Side-chain swaps in a nanobody against a bacterial nucleotidyltransferase domain-containing protein

The target, a bacterial nucleotidyltransferase domain-containing protein: MTDRDRDIARQFKAVIERCGVPVVKLILYGSRARGDATDESDLDLMVVLESADPDFDEAVERVAWQVGFDSGIVVSTVVFTRDELEKSPLRCSPFVNTVQREGIAV

The starting nanobody and first reference, numbered sequentially: EVQLVESGGGLVQAGGSLRLSCAASGSTSNIREQRWYRQAPGKQRELVASILRSEFVKYVDSVKGRFTISRDNAENTLYLQMNSLKPEDTAVYYCWDLVKVGVHHRYWGQGTQVTVSS

All structures and effects on binding are computed, and none has been tested by experiment.

1. Problem: What do the binder swaps Phe56Ile and Lys58Arg in CDR2 and Leu98Asn in CDR3 do? Solution: Predicted binding is greatly reduced. In the reference, Phe56 lies against target Arg62 and Trp65, Lys58 forms a salt bridge with target Asp70, and Leu98 covers target Val74. The variant cannot be placed reliably, so its contacts are unknown.

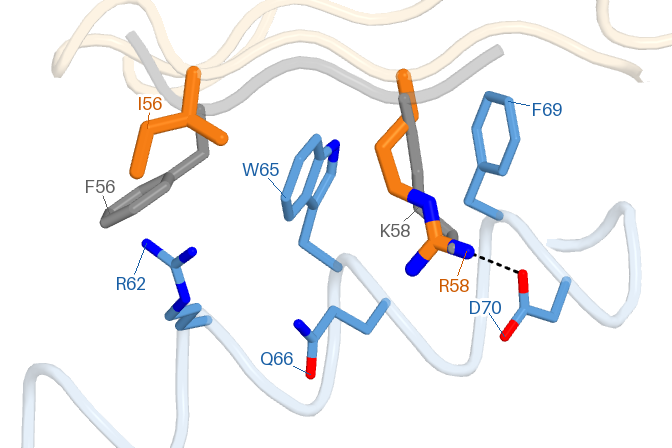
Lys58Arg and Phe56Ile (old side chains gray, new orange) beside target Arg62, Trp65, Phe69 and Asp70 (blue). Only one of the repeated predictions is pictured each time, with dashes for its possible hydrogen bonds; some don't hold up in repeat predictions, and the text doesn't count them.

2. Problem: How do Arg35Tyr in CDR1, Ser50Asn in CDR2 and Leu98Gly fare? Solution: They are predicted to be very harmful, leaving no dependable binding geometry. Binder Ser50 hydrogen-bonds to target Trp65 and sits against Phe69, where a larger residue may not fit. Binder Arg35 only grazes target Ile73 and Val74.

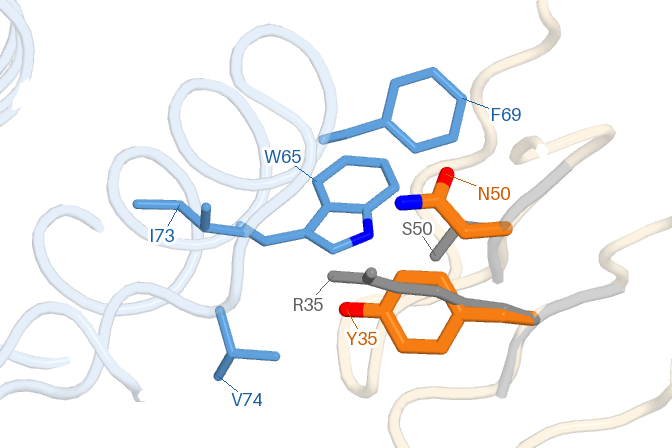
Ser50Asn and Arg35Tyr, overlaid on the reference pose, with target Trp65, Phe69, Ile73 and Val74.

3. Problem: What follows from Lys58Tyr with Lys100Arg in CDR3? Solution: The variant badly underperforms in silico. Its placement is uncertain, but tyrosine lacks the charge that pairs binder Lys58 with target Asp70. The hydrogen bond from binder Lys100 to the backbone of target Thr77 may also suffer.

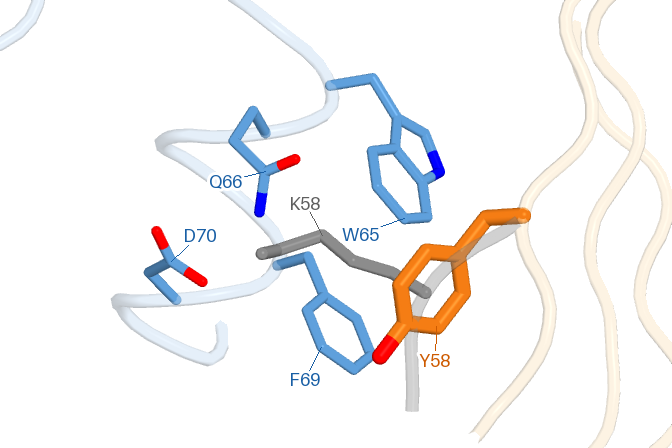
Lys58Tyr beside target Trp65, Gln66, Phe69 and Asp70.

4. Problem: What if CDR2 takes Leu52Gly and Phe56Asp? Solution: Predicted binding is reduced. Both original side chains rest on target Arg62 and Trp65. Asp56 keeps only the Trp65 contact, and Gly52 hardly reaches that ring. The lost nonpolar cover probably outweighs a new hydrogen bond from binder His104 to target Ser76.

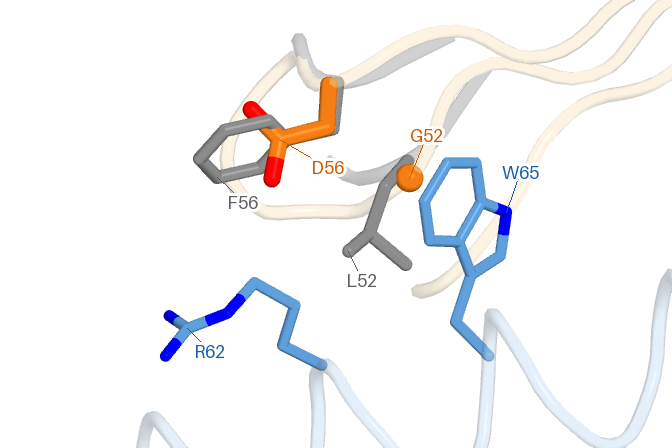
Phe56Asp and Leu52Gly beside target Arg62 and Trp65.

5. Problem: How does Leu52Gly do alongside Leu98Arg? Solution: The pair is predicted to be strongly deleterious, and no credible complex emerges. Glycine removes the side chain lying on target Arg62 and Trp65, while arginine would bring charge to nonpolar target Val74. Either could be responsible.

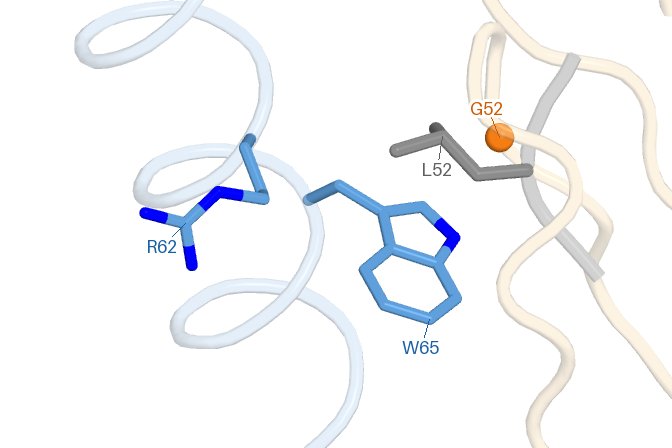
Leu52Gly beside target Arg62 and Trp65.

6. Problem: What comes of Arg53Trp in CDR2 and Arg106His in CDR3? Solution: Predicted binding is improved, and both swaps enter the reference. Arg106's salt bridge with target Asp42 and its contacts with target Glu40 and Val74 give way to a His106 hydrogen bond to Asp42. Position 53 has no lasting contact before or after. CDR3 seems to resettle, which may explain the gain: Val103 meets target Phe95 and His104 trades target Asp42 for Thr77 and a hydrogen bond to Ser76, although binder Leu98 and Lys100 loosen.

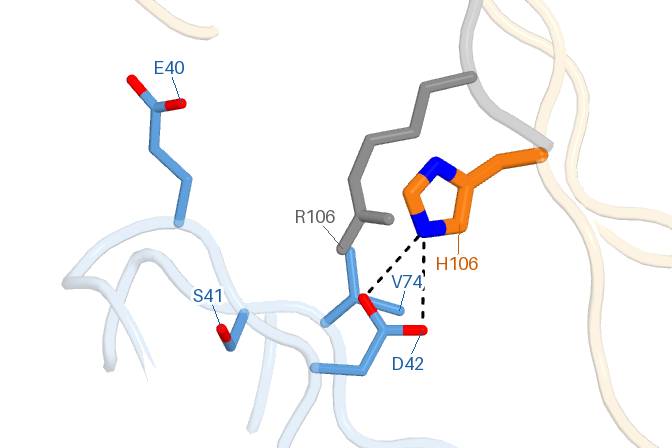
Arg106His beside target Glu40, Ser41, Asp42 and Val74.

7. Problem: What do Ser50Ile and Tyr59Asp in CDR2 bring? Solution: They are predicted to impair binding severely, with no trustworthy pose. Isoleucine cannot make Ser50's hydrogen bond to target Trp65 and may crowd target Phe69, which binder Tyr59 merely brushes.

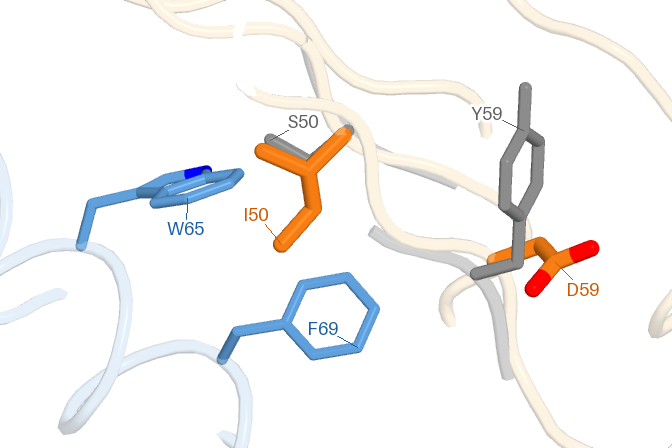
Ser50Ile and Tyr59Asp, overlaid on the reference pose, with target Trp65 and Phe69.

8. Problem: What about Glu33Gly in CDR1, Leu52Asn in CDR2 and Gly102Asp in CDR3? Solution: Predicted binding is sharply reduced, and the complex is unresolved. Binder Glu33 hydrogen-bonds to target Trp65 and Leu52 presses against it, so the swaps plausibly dismantle the ring's surroundings. Binder Gly102 only skims target Val78.

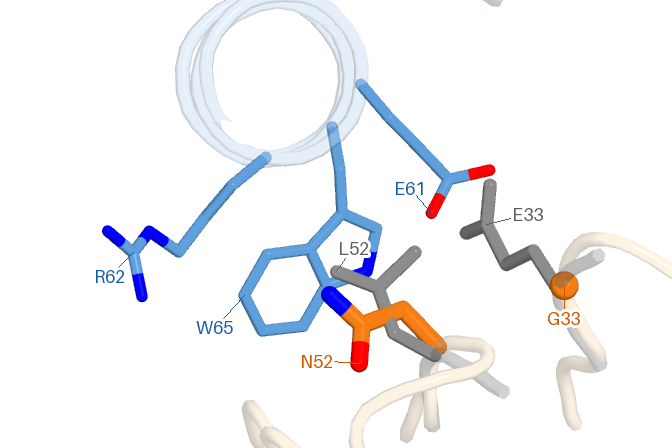
Leu52Asn and Glu33Gly, overlaid on the reference pose, with target Glu61, Arg62 and Trp65.

9. Problem: How does Glu33Val fare with Val103Leu in CDR3? Solution: It underperforms heavily in silico. Valine cannot replace Glu33's hydrogen bond to target Trp65, and leucine adds bulk where Val103 meets target Phe95. Without a reliable structure, both explanations remain tentative.

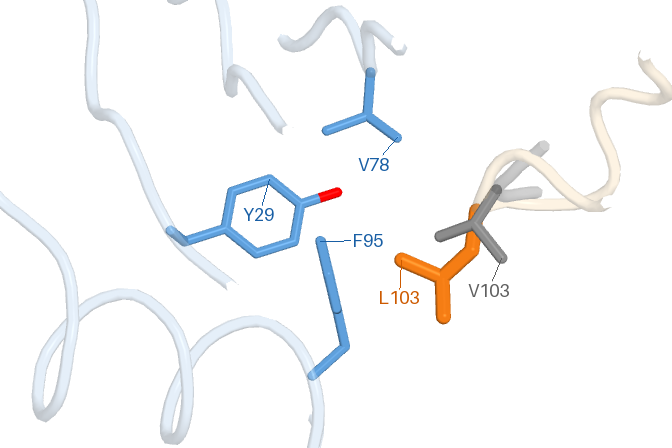
Val103Leu beside target Tyr29, Val78 and Phe95.

10. Problem: What happens with Leu52Ile and Val57Ser in CDR2? Solution: The swaps are predicted to be harmful. Ile52 keeps target Trp65 but loses Arg62, perhaps because it branches differently, and position 57 stays peripheral. Binder Trp53 gains contact with target Glu58, Glu61 and Arg62, but binder Arg32 loses its salt bridge to Glu61 and binder Val60 leaves target Phe69.

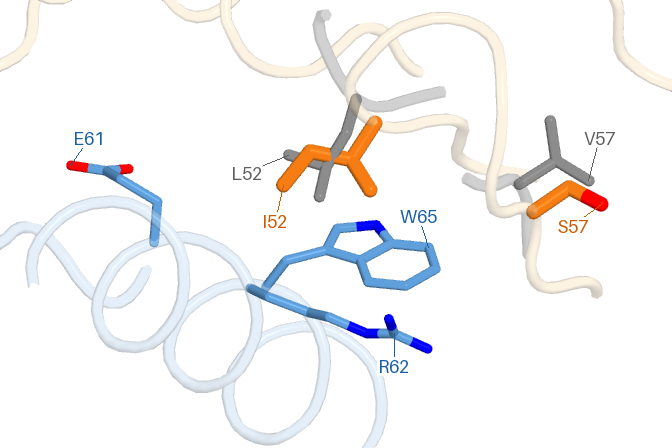
Leu52Ile and Val57Ser beside target Glu61, Arg62 and Trp65.

11. Problem: What is the effect of Ser50Gly, Phe56Tyr and Leu98Phe? Solution: Predicted binding is much reduced. Gly50 gives up the hydrogen bond to target Trp65, while Tyr56 keeps phenylalanine's contacts. Phe98 reaches target Val74 and CDR3 regains hydrogen bonds, but binder Val103 and His104 stop resting on target Phe95 and Thr77. The gains apparently cannot offset the losses.

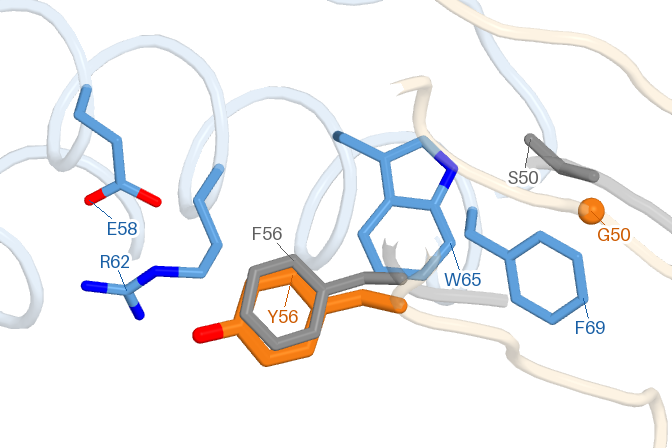
Phe56Tyr and Ser50Gly beside target Glu58, Arg62, Trp65 and Phe69.

12. Problem: What do Leu52Tyr and Lys100Asn do? Solution: They are predicted to be highly deleterious, and the binder finds no convincing position. Tyrosine may be too large for leucine's place against target Arg62 and Trp65. Binder Lys100 has only a glancing contact with target Thr77 to lose.

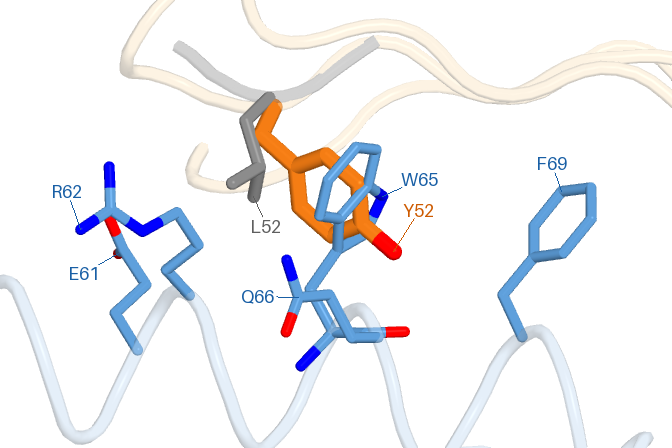
Leu52Tyr, overlaid on the reference pose, with target Glu61, Arg62, Trp65 and Phe69.

13. Problem: What if Lys100Asn comes with Val57Tyr? Solution: This variant underperforms in silico. Tyr57, like valine, scarcely meets target Trp65, and Asn100 holds no stable contact. The cost may be indirect, since binder Val103 and His104 slip from target Phe95 and Thr77.

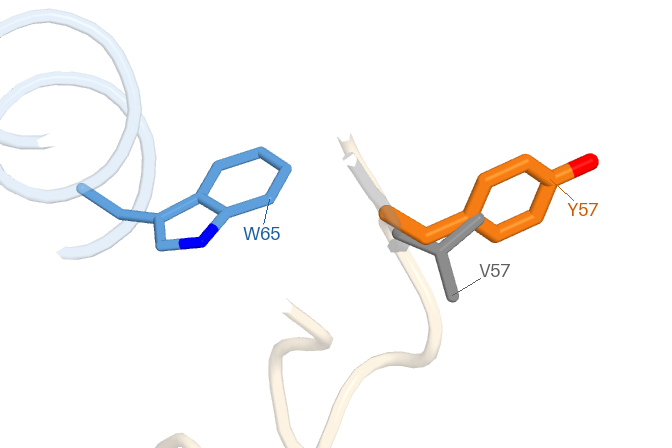
Val57Tyr beside target Trp65.

14. Problem: How do Arg32His in CDR1 and Phe56Tyr perform? Solution: They are predicted to impair binding greatly. His32 still touches target Glu61 but lacks arginine's salt bridge, a plausible cost of a mostly neutral side chain. Tyr56 stays on target Arg62 and Trp65, while CDR3 again loses its packing against target Phe95 and Thr77.

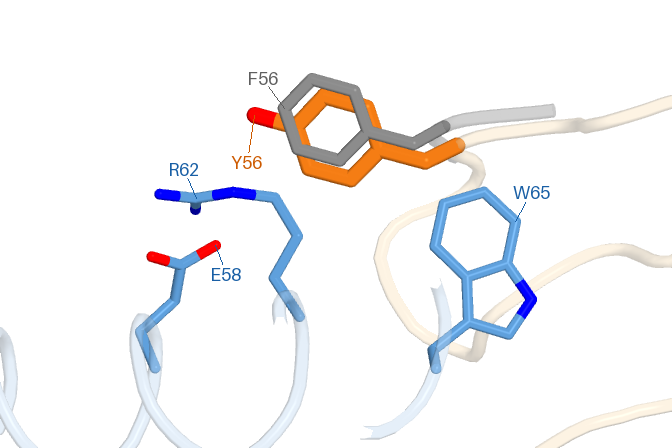
Phe56Tyr beside target Glu58, Arg62 and Trp65.

15. Problem: What results from Phe56Asp with His104Tyr and His106Gln in CDR3? Solution: The variant outperforms the reference in silico and replaces it. Asp56 forms a salt bridge with target Arg62 while staying against Trp65. That bridge is absent in trial 4, so it may need binder Leu52 nearby. Tyr104 leaves target Ser76 and Thr77 to hydrogen-bond with Glu61, and Gln106 keeps the bond to target Asp42 while touching Val74. Binder Arg35 gains a hydrogen bond to the backbone of target Ile73, though target Phe95 is released. No swap can be credited alone.

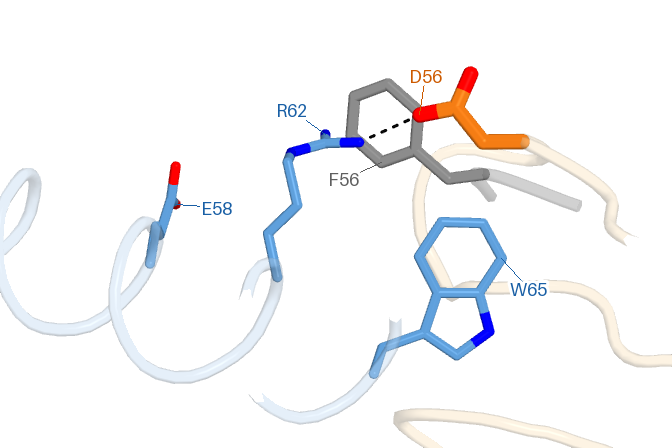
Phe56Asp beside target Glu58, Arg62 and Trp65.

16. Problem: What about Leu98Tyr and Val101Arg in CDR3? Solution: The pair is predicted to be beneficial and is carried forward. Leu98 no longer holds the target consistently, whereas the longer Tyr98 lies against target Val74. Position 101 makes no persistent contact either way, so tyrosine is the likelier contributor, though it is not tested alone.

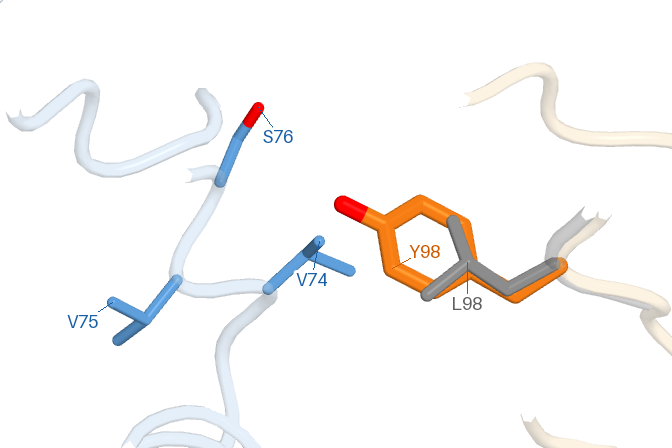
Leu98Tyr beside target Val74, Val75 and Ser76.

17. Problem: How do Ser54Arg and Tyr59Arg in CDR2 fare with Gln106Met? Solution: Predicted binding is steeply reduced, and the pose becomes uncertain. In the reference, Ser54 hydrogen-bonds to target Arg62, and Gln106 to target Asp42. Arginine at 54 may repel Arg62, and methionine cannot donate glutamine's hydrogen bond.

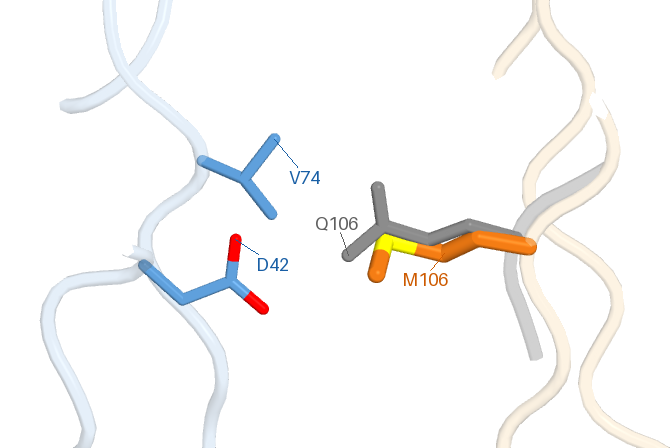
Gln106Met, overlaid on the reference pose, with target Asp42 and Val74.

18. Problem: What follows from Asp56Glu and Tyr98Glu? Solution: They are predicted to be very harmful, yielding no well-defined complex. Glu56 keeps the charge but may be too long for aspartate's fit with target Arg62. Glu98 would replace a ring on nonpolar target Val74 with a charged group.

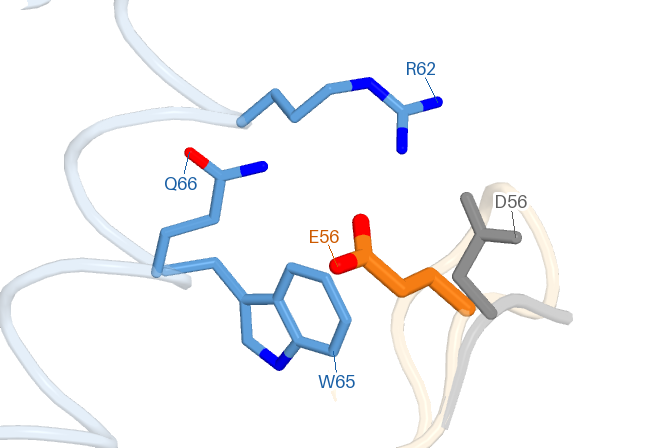
Asp56Glu, overlaid on the reference pose, with target Arg62, Trp65 and Gln66.

The best design comes from trial 16 and far outperforms the start in silico. It carries Arg53Trp, Phe56Asp, Leu98Tyr, Val101Arg, His104Tyr and Arg106Gln, and its interface is modelled with confidence.

Final sequence: EVQLVESGGGLVQAGGSLRLSCAASGSTSNIREQRWYRQAPGKQRELVASILWSEDVKYVDSVKGRFTISRDNAENTLYLQMNSLKPEDTAVYYCWDYVKRGVYHQYWGQGTQVTVSS

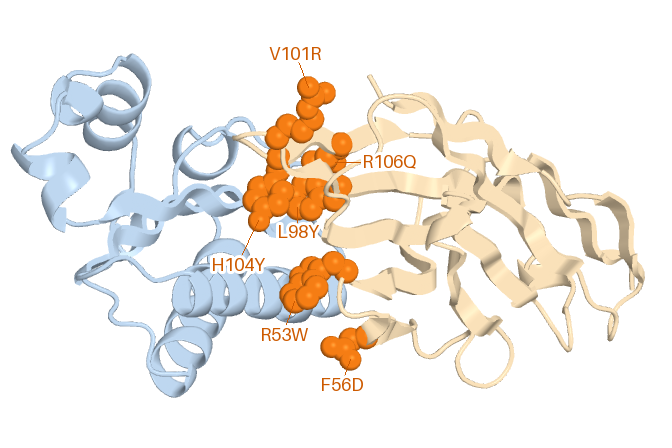
The final complex, with the target pale blue, the binder pale orange and side chains that differ from the start as orange spheres.

The predictions favor a close fit around Trp65 and Phe69 on the target's helix. The binder supplies hydrogen bonds from Glu33 and the small Ser50, with nonpolar cover from Leu52 and framework Leu47 and Val60. Complementary charges surround this patch: binder Arg32, Asp56 and Lys58 pair with target Glu61, Arg62 and Asp70, respectively. Binder Trp53 and Tyr104 add hydrogen bonds to Glu61, and binder Ser54 to Arg62.

At the target's strand and loops, the predictions favor binder Trp96 and Tyr98 against target Val74, and a hydrogen-bond donor such as Gln106 for target Asp42. They disfavor variants that replace binder Arg32, Glu33, Ser50, Leu52 or Lys58, or put a small or charged residue at 98. Because every trial combines swaps, these preferences are inferences from the overall pattern.